# Shaping a minibinder against R1A-3

The target is the late blight resistance protein homolog R1A-3 from Solanoideae, and the sequence used here may be a single domain of it.

Target sequence: MGIQNVKKLGIRGYETDSNSIRDSGFLNNLVHLQQLETLSFIGCFPLLPSSAKAFPATLKKLKLGETYISWSYLDIVAELPNLEVLKLMDFACDGNEWYPNVRGFTRLNLLLIEVCYLKYWKATNDNFPVLERLVLRSCYNLKEIPIEFAEIHTLQLIELTRCLRELEESAARI

Starting binder, 65 residues: MLTEEEIEELIEAVKDSPISEEDAEELAALFGSKRTYIAPDGDTYAIFGFPRSDGKFNYMAAEID

The site runs along the target's strand from K8 to R12, taking in the flanking loops, neighbouring strands and a helical patch around F26 and N29. All structures and binding changes here come from computer predictions, and none is measured. Substitutions are always in the binder, and each trial is compared with the reference, the best design so far.

## The second helix and the loop before it

Is binding lower or higher after L27I and F31G together?

Prediction: Lower. In the reference, binder L27 rests on target I3 and V6, and binder F31 on target F26, N29 and L33. The variant has no reliable bound pose. Glycine removes a large hydrophobic group and tends to weaken helices, a plausible cause, but neither substitution is tested alone.

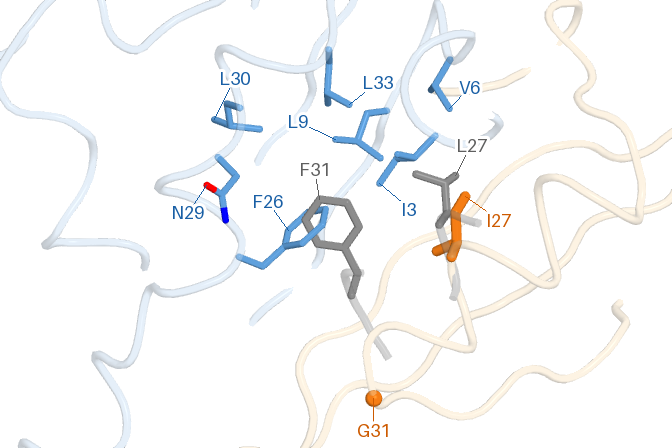
L27I and F31G near target I3, V6, F26 and N29, with old side chains gray, new ones orange and target residues blue. The close-ups each come from a single predicted structure, whose polar contacts are dashed; the discussion ignores those that don't recur across predictions.

Is it correct that A13D outperforms the reference?

Prediction: Correct, and A13D is carried forward. This loop alanine only grazes target K8, T38 and S40. Aspartate sits against target S40 and forms a salt bridge with target K63, so a polar side chain seems to suit the spot. Binder D23 also gains a hydrogen bond to target N5.

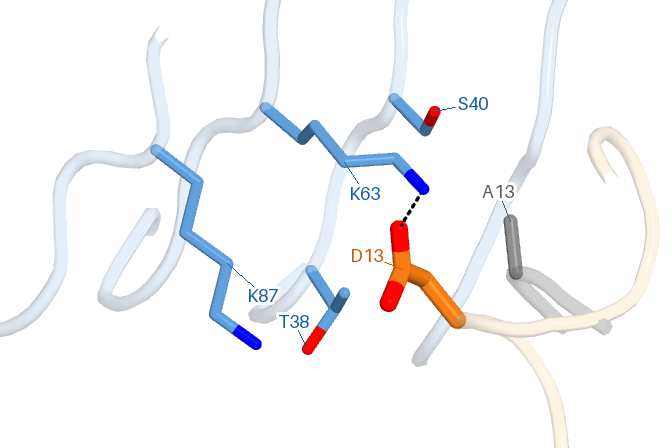
A13D with target T38, S40, K63 and K87.

## The third strand and the two helices

How does M60A rate as a change to binding?

Prediction: Highly beneficial, most likely, and it joins the reference. The methionine, on the binder's third strand, lies against target L9 and F26, which alanine hardly reaches. However, binder F31 now meets target L9, and binder N58 meets target F26. The smaller side chain probably lets its neighbours settle closer.

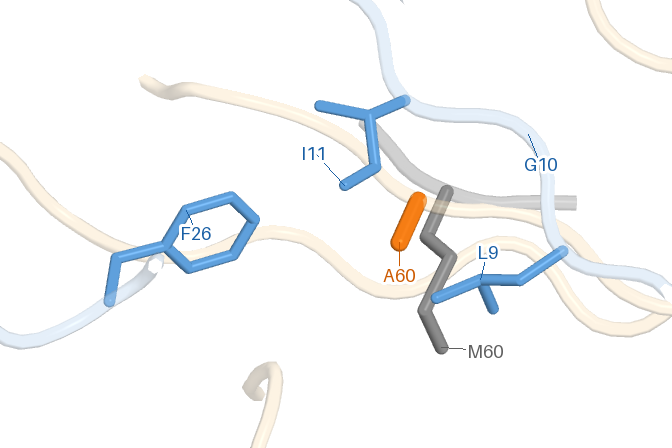
M60A with target L9, G10, I11 and F26.

Does D23L leave binding intact?

Prediction: No, it impairs binding severely. On the second helix, a hydrogen bond to target N5 gives way to leucine packing against target G2, I3, N5 and V6. Further along, binder L30 loses its backbone hydrogen bond to target N29, and binder F31 leaves target L33. The new packing may pull the helix out of position.

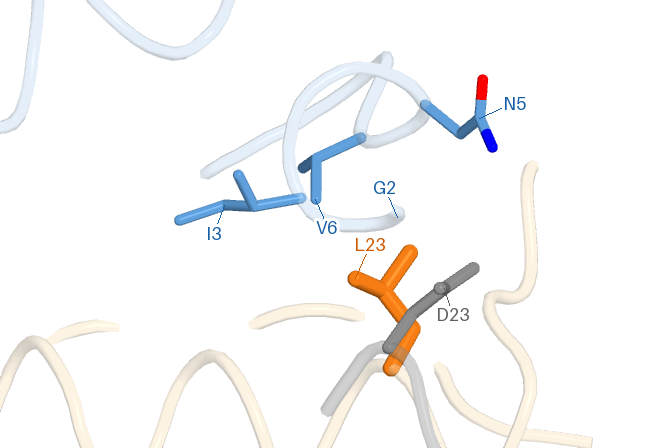
D23L with target G2, I3, N5 and V6.

Is binding lower or higher after F57M?

Prediction: Lower. Either side chain at this third-strand position only brushes target Y14, so direct contacts do not explain the drop. Binder N58 loses target F26, which hints at an indirect effect on the strand.

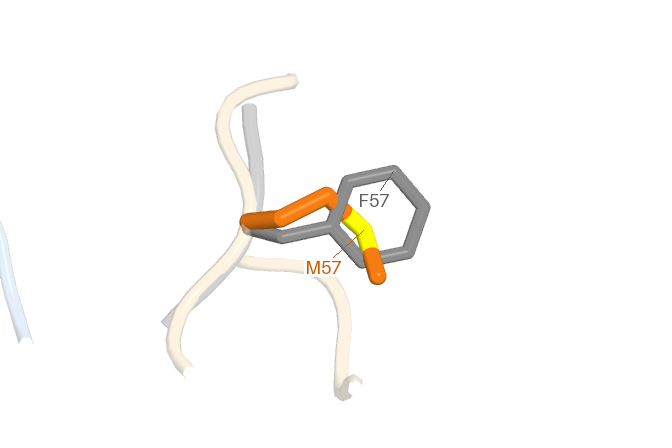
F57M, with no target residue close enough to be drawn.

Does the L10E variant outperform the reference?

Prediction: No, it underperforms by a wide margin. This first-helix leucine covers target G10, I11 and R12, and with glutamate no dependable pose emerges. Although an arginine is nearby, burying a charge against the target strand is probably too costly.

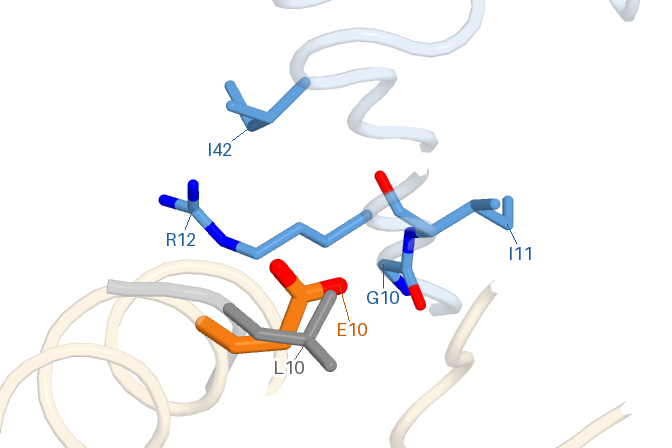
L10E with target G10, I11, R12 and I42.

How does L30T rate?

Prediction: Very harmful, most likely. On the second helix, the leucine touches target I3, N29 and H32, and its backbone hydrogen-bonds to N29. Threonine keeps only the packing against N29. Being shorter and branched near the backbone, it probably fits both the patch and the helix less well.

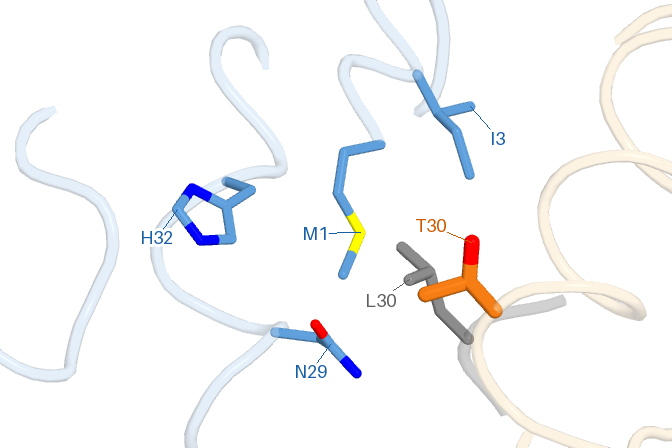
L30T with target I3, N29 and H32.

Does E26L preserve binding?

Prediction: No, it weakens it. This second-helix glutamate hydrogen-bonds to the backbone of target G2 and I3. Leucine merely rests on I3, while binder L27 loses its own contact there. A hydrophobic group seems a poor exchange beside exposed backbone.

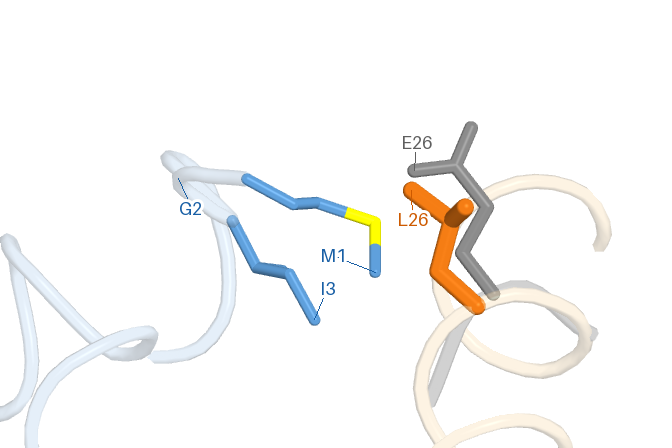
E26L with target M1, G2 and I3.

## Around the target's R12, Y14 and F26

Is binding lower or higher with E6L and R52M?

Prediction: Much lower. Binder E6, on the first helix, forms a salt bridge with target R12 and a hydrogen bond with target Y14. Leucine touches both but can make neither bond. On the second strand, binder R52 hydrogen-bonds to the backbone of target Y14 and E15, whereas methionine lies against target I21. The lost polar bonds probably matter, though the two effects cannot be separated.

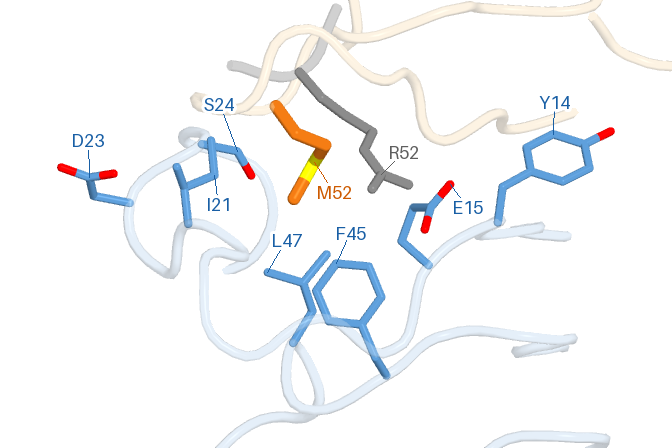
R52M with target Y14, E15 and I21.

Is it correct that I7K with F50N outperforms the reference?

Prediction: Correct, and both are kept. Position 7, on the first helix, has no lasting target contact as either residue. Position 50, on the second strand, touches target F26 before and after. Elsewhere, binder E12 gains a salt bridge with target K63 and binder D54 a hydrogen bond with target T16, while binder D23 loses its bond to target N5. A subtle repositioning may explain the gain, and neither substitution can be credited alone.

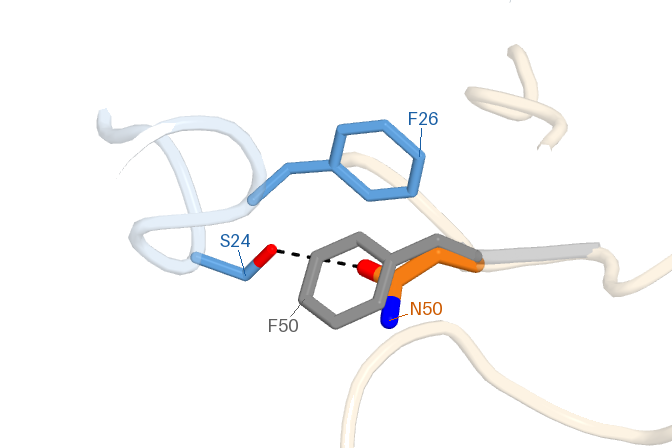
F50N with target S24 and F26.

## The rim and the strand pairing

How does E26S rate?

Prediction: Neutral, most likely, so the reference stands. In the current reference the glutamate simply rests on target I3, without its earlier hydrogen bonds, and serine does the same. A small polar residue appears acceptable where leucine, on an earlier reference, does worse.

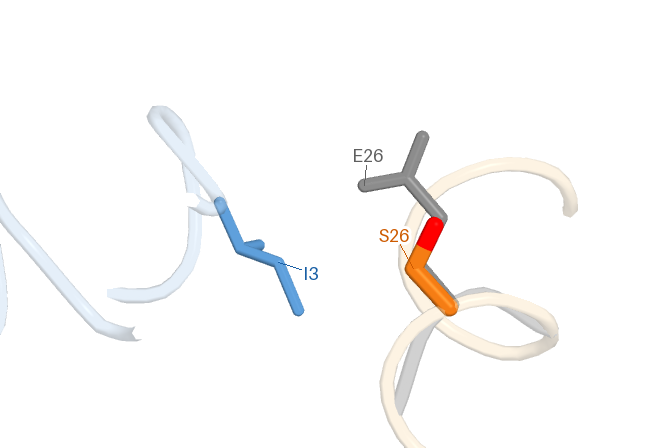
E26S with target I3.

Does A62F leave binding intact?

Prediction: No, it impairs binding badly. This third-strand alanine is just within reach of target K8 and L9. Phenylalanine presses on target V6 and L9, but binder F31 loses L9. As at position 60, bulk seems to obstruct a more useful contact.

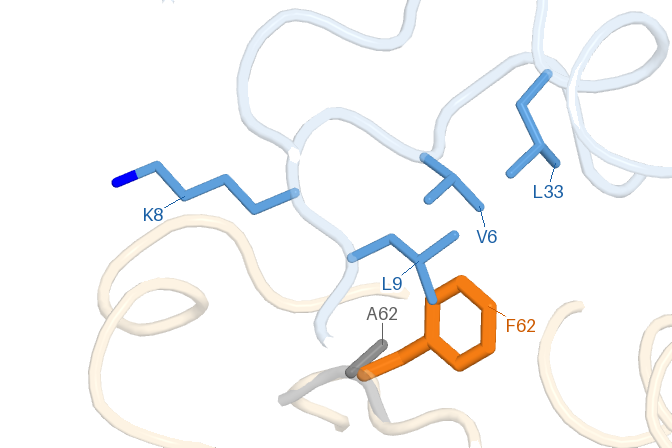
A62F with target V6, K8, L9 and L33.

Is binding lower or higher after E6K and Y59N?

Prediction: Far lower. Lysine puts a positive charge beside target R12, and the salt bridge and the hydrogen bond to target Y14 disappear. Asparagine at 59 keeps the third strand's backbone pairing with target R12 but loses the tyrosine's packing on target Y14. Either repulsion or lost aromatic contact could be responsible.

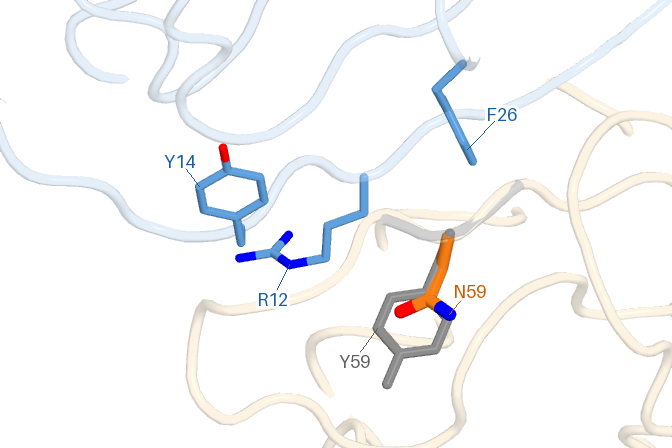
Y59N with target R12, Y14 and F26.

Does D13N outperform the reference?

Prediction: No, it is on par and is not kept. Asparagine exchanges the salt bridge with target K63 for a hydrogen bond to target S40. Polarity may matter more here than charge, at least with binder E12 available to pair with K63.

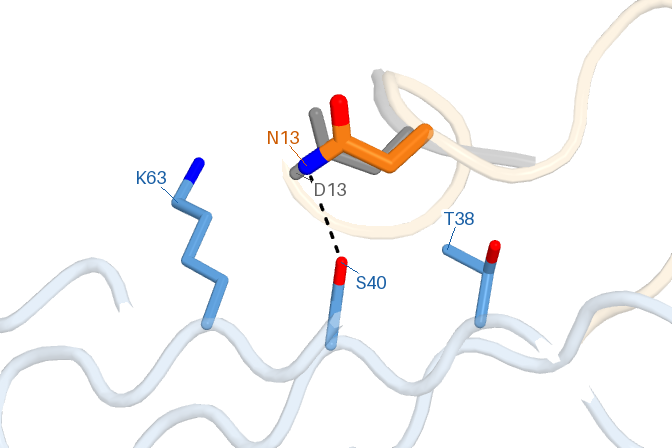
D13N with target T38, S40 and K63.

How do V14Q and R52L rate together?

Prediction: Neutral, most likely, and neither is adopted. Glutamine keeps the loop valine's packing on target K8 and L9, adding hydrogen bonds to target S40 and the backbone of L9 and G10. Leucine trades the arginine's hydrogen bond to target Y14 for packing on target Y14, E15 and N19. Gains and losses may cancel, but arginine at 52 is dispensable in this combination.

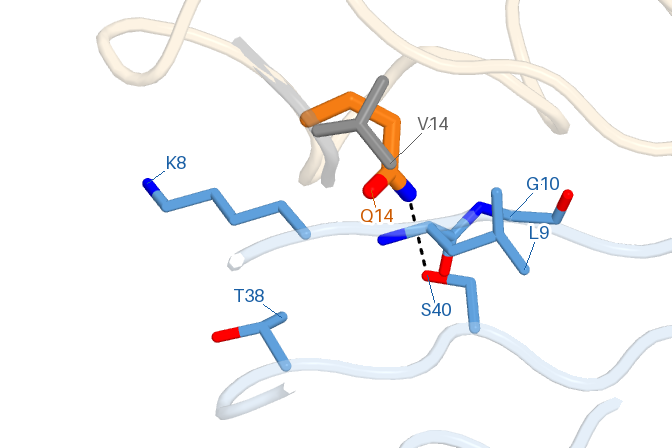
V14Q with target K8, L9, G10 and S40.

Does Y59W preserve binding?

Prediction: Yes, essentially untouched, and the reference stays. Like tyrosine, tryptophan pairs through its backbone with target R12 and lies against target Y14. Either aromatic ring appears to serve.

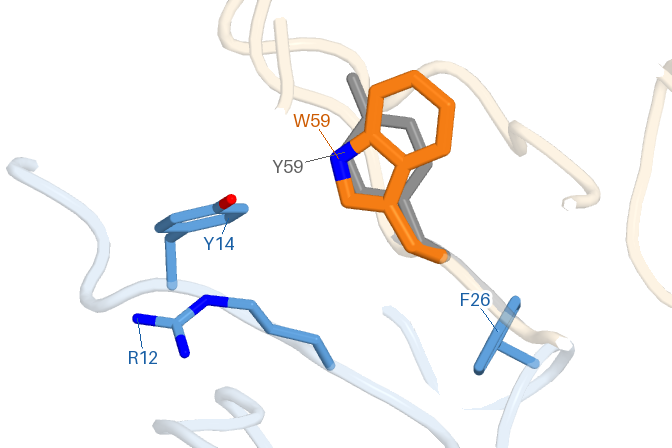
Y59W with target R12, Y14 and F26.

## Around the target's V6 and L9

Is binding lower or higher with S17Q and L27W?

Prediction: Much lower. The loop serine sits against target K8, which glutamine scarcely touches. At 27, leucine contacts target V6, while tryptophan spreads over target I3, V6 and L9, and binder F31 loses L9. Crowding is plausible, though the loop substitution may contribute.

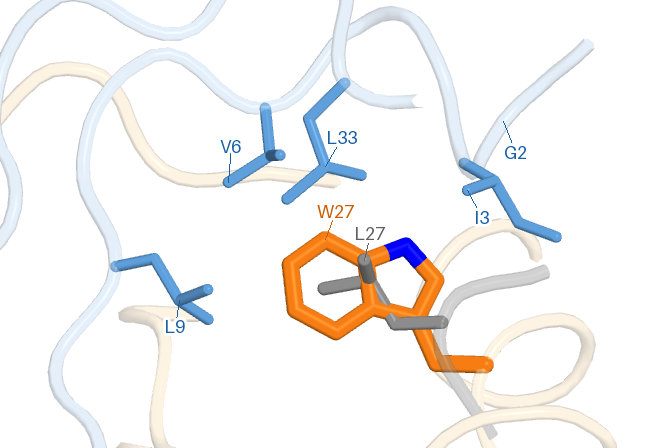
L27W with target I3, V6 and L9.

Is it correct that L27M with N50D outperforms the reference?

Prediction: Incorrect; it falls far short. Methionine adds target I3 to the leucine's contact with target V6, but aspartate no longer holds target F26, and binder F31 again loses target L9. Either altered helix packing or a charge beside an aromatic ring could account for the drop.

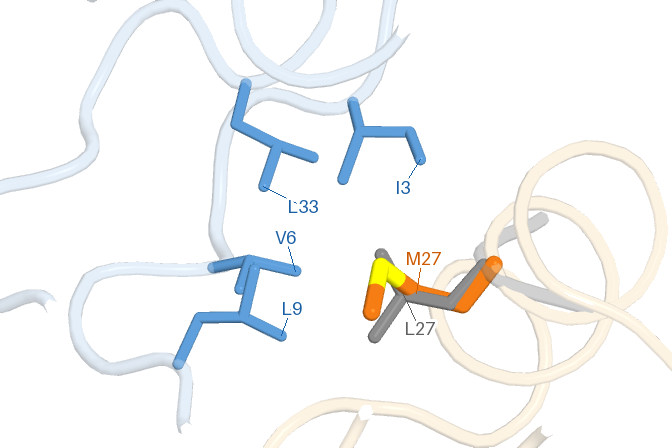
L27M with target I3, V6, L9 and L33.

## What the target wants from a binder

The best design carries I7K, A13D, F50N and M60A. It has a confidently modelled interface and is predicted to bind far better than the starting design.

Final sequence: MLTEEEKEELIEDVKDSPISEEDAEELAALFGSKRTYIAPDGDTYAIFGNPRSDGKFNYAAAEID

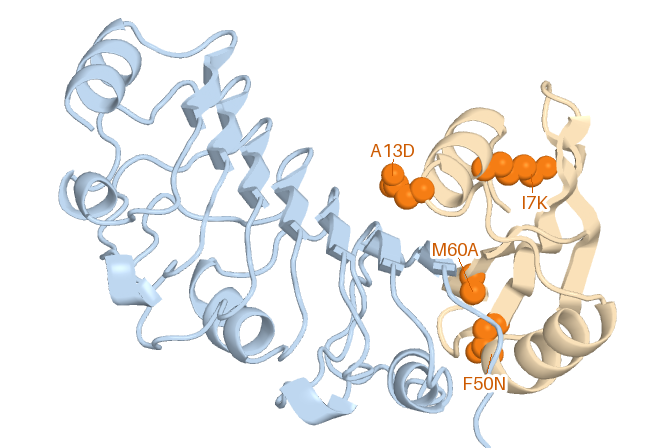
The final complex, with the target pale blue, the binder pale orange and side chains that differ from the start as orange spheres.

The predictions favor a binder strand that pairs with target G10 and R12 through the backbones of A61 and Y59, with small side chains at 60 and 62. Beside it, they favor binder L10 over the target strand, L30 against target N29 and H32, and room for F31 to reach target L9 and F26. Leucine remains the preferred choice at binder 27, though every alternative comes paired with another substitution.

Around this core, they favor a polar binder residue at 13 near target S40 and K63, and glutamate or serine at 26. Glutamate at 6, facing target R12, and an aromatic ring at 59, against target Y14, also look worth keeping, although their loss is tested only in pairs. Lysine at 7 and asparagine at 50 are supported as a combination.

The changes to avoid are a negative charge at binder 10, threonine at 30, methionine at 57, leucine at 23 or 26, and bulk that displaces F31. Extra packing by one side chain often comes with weaker predicted binding when its neighbours lose their contacts.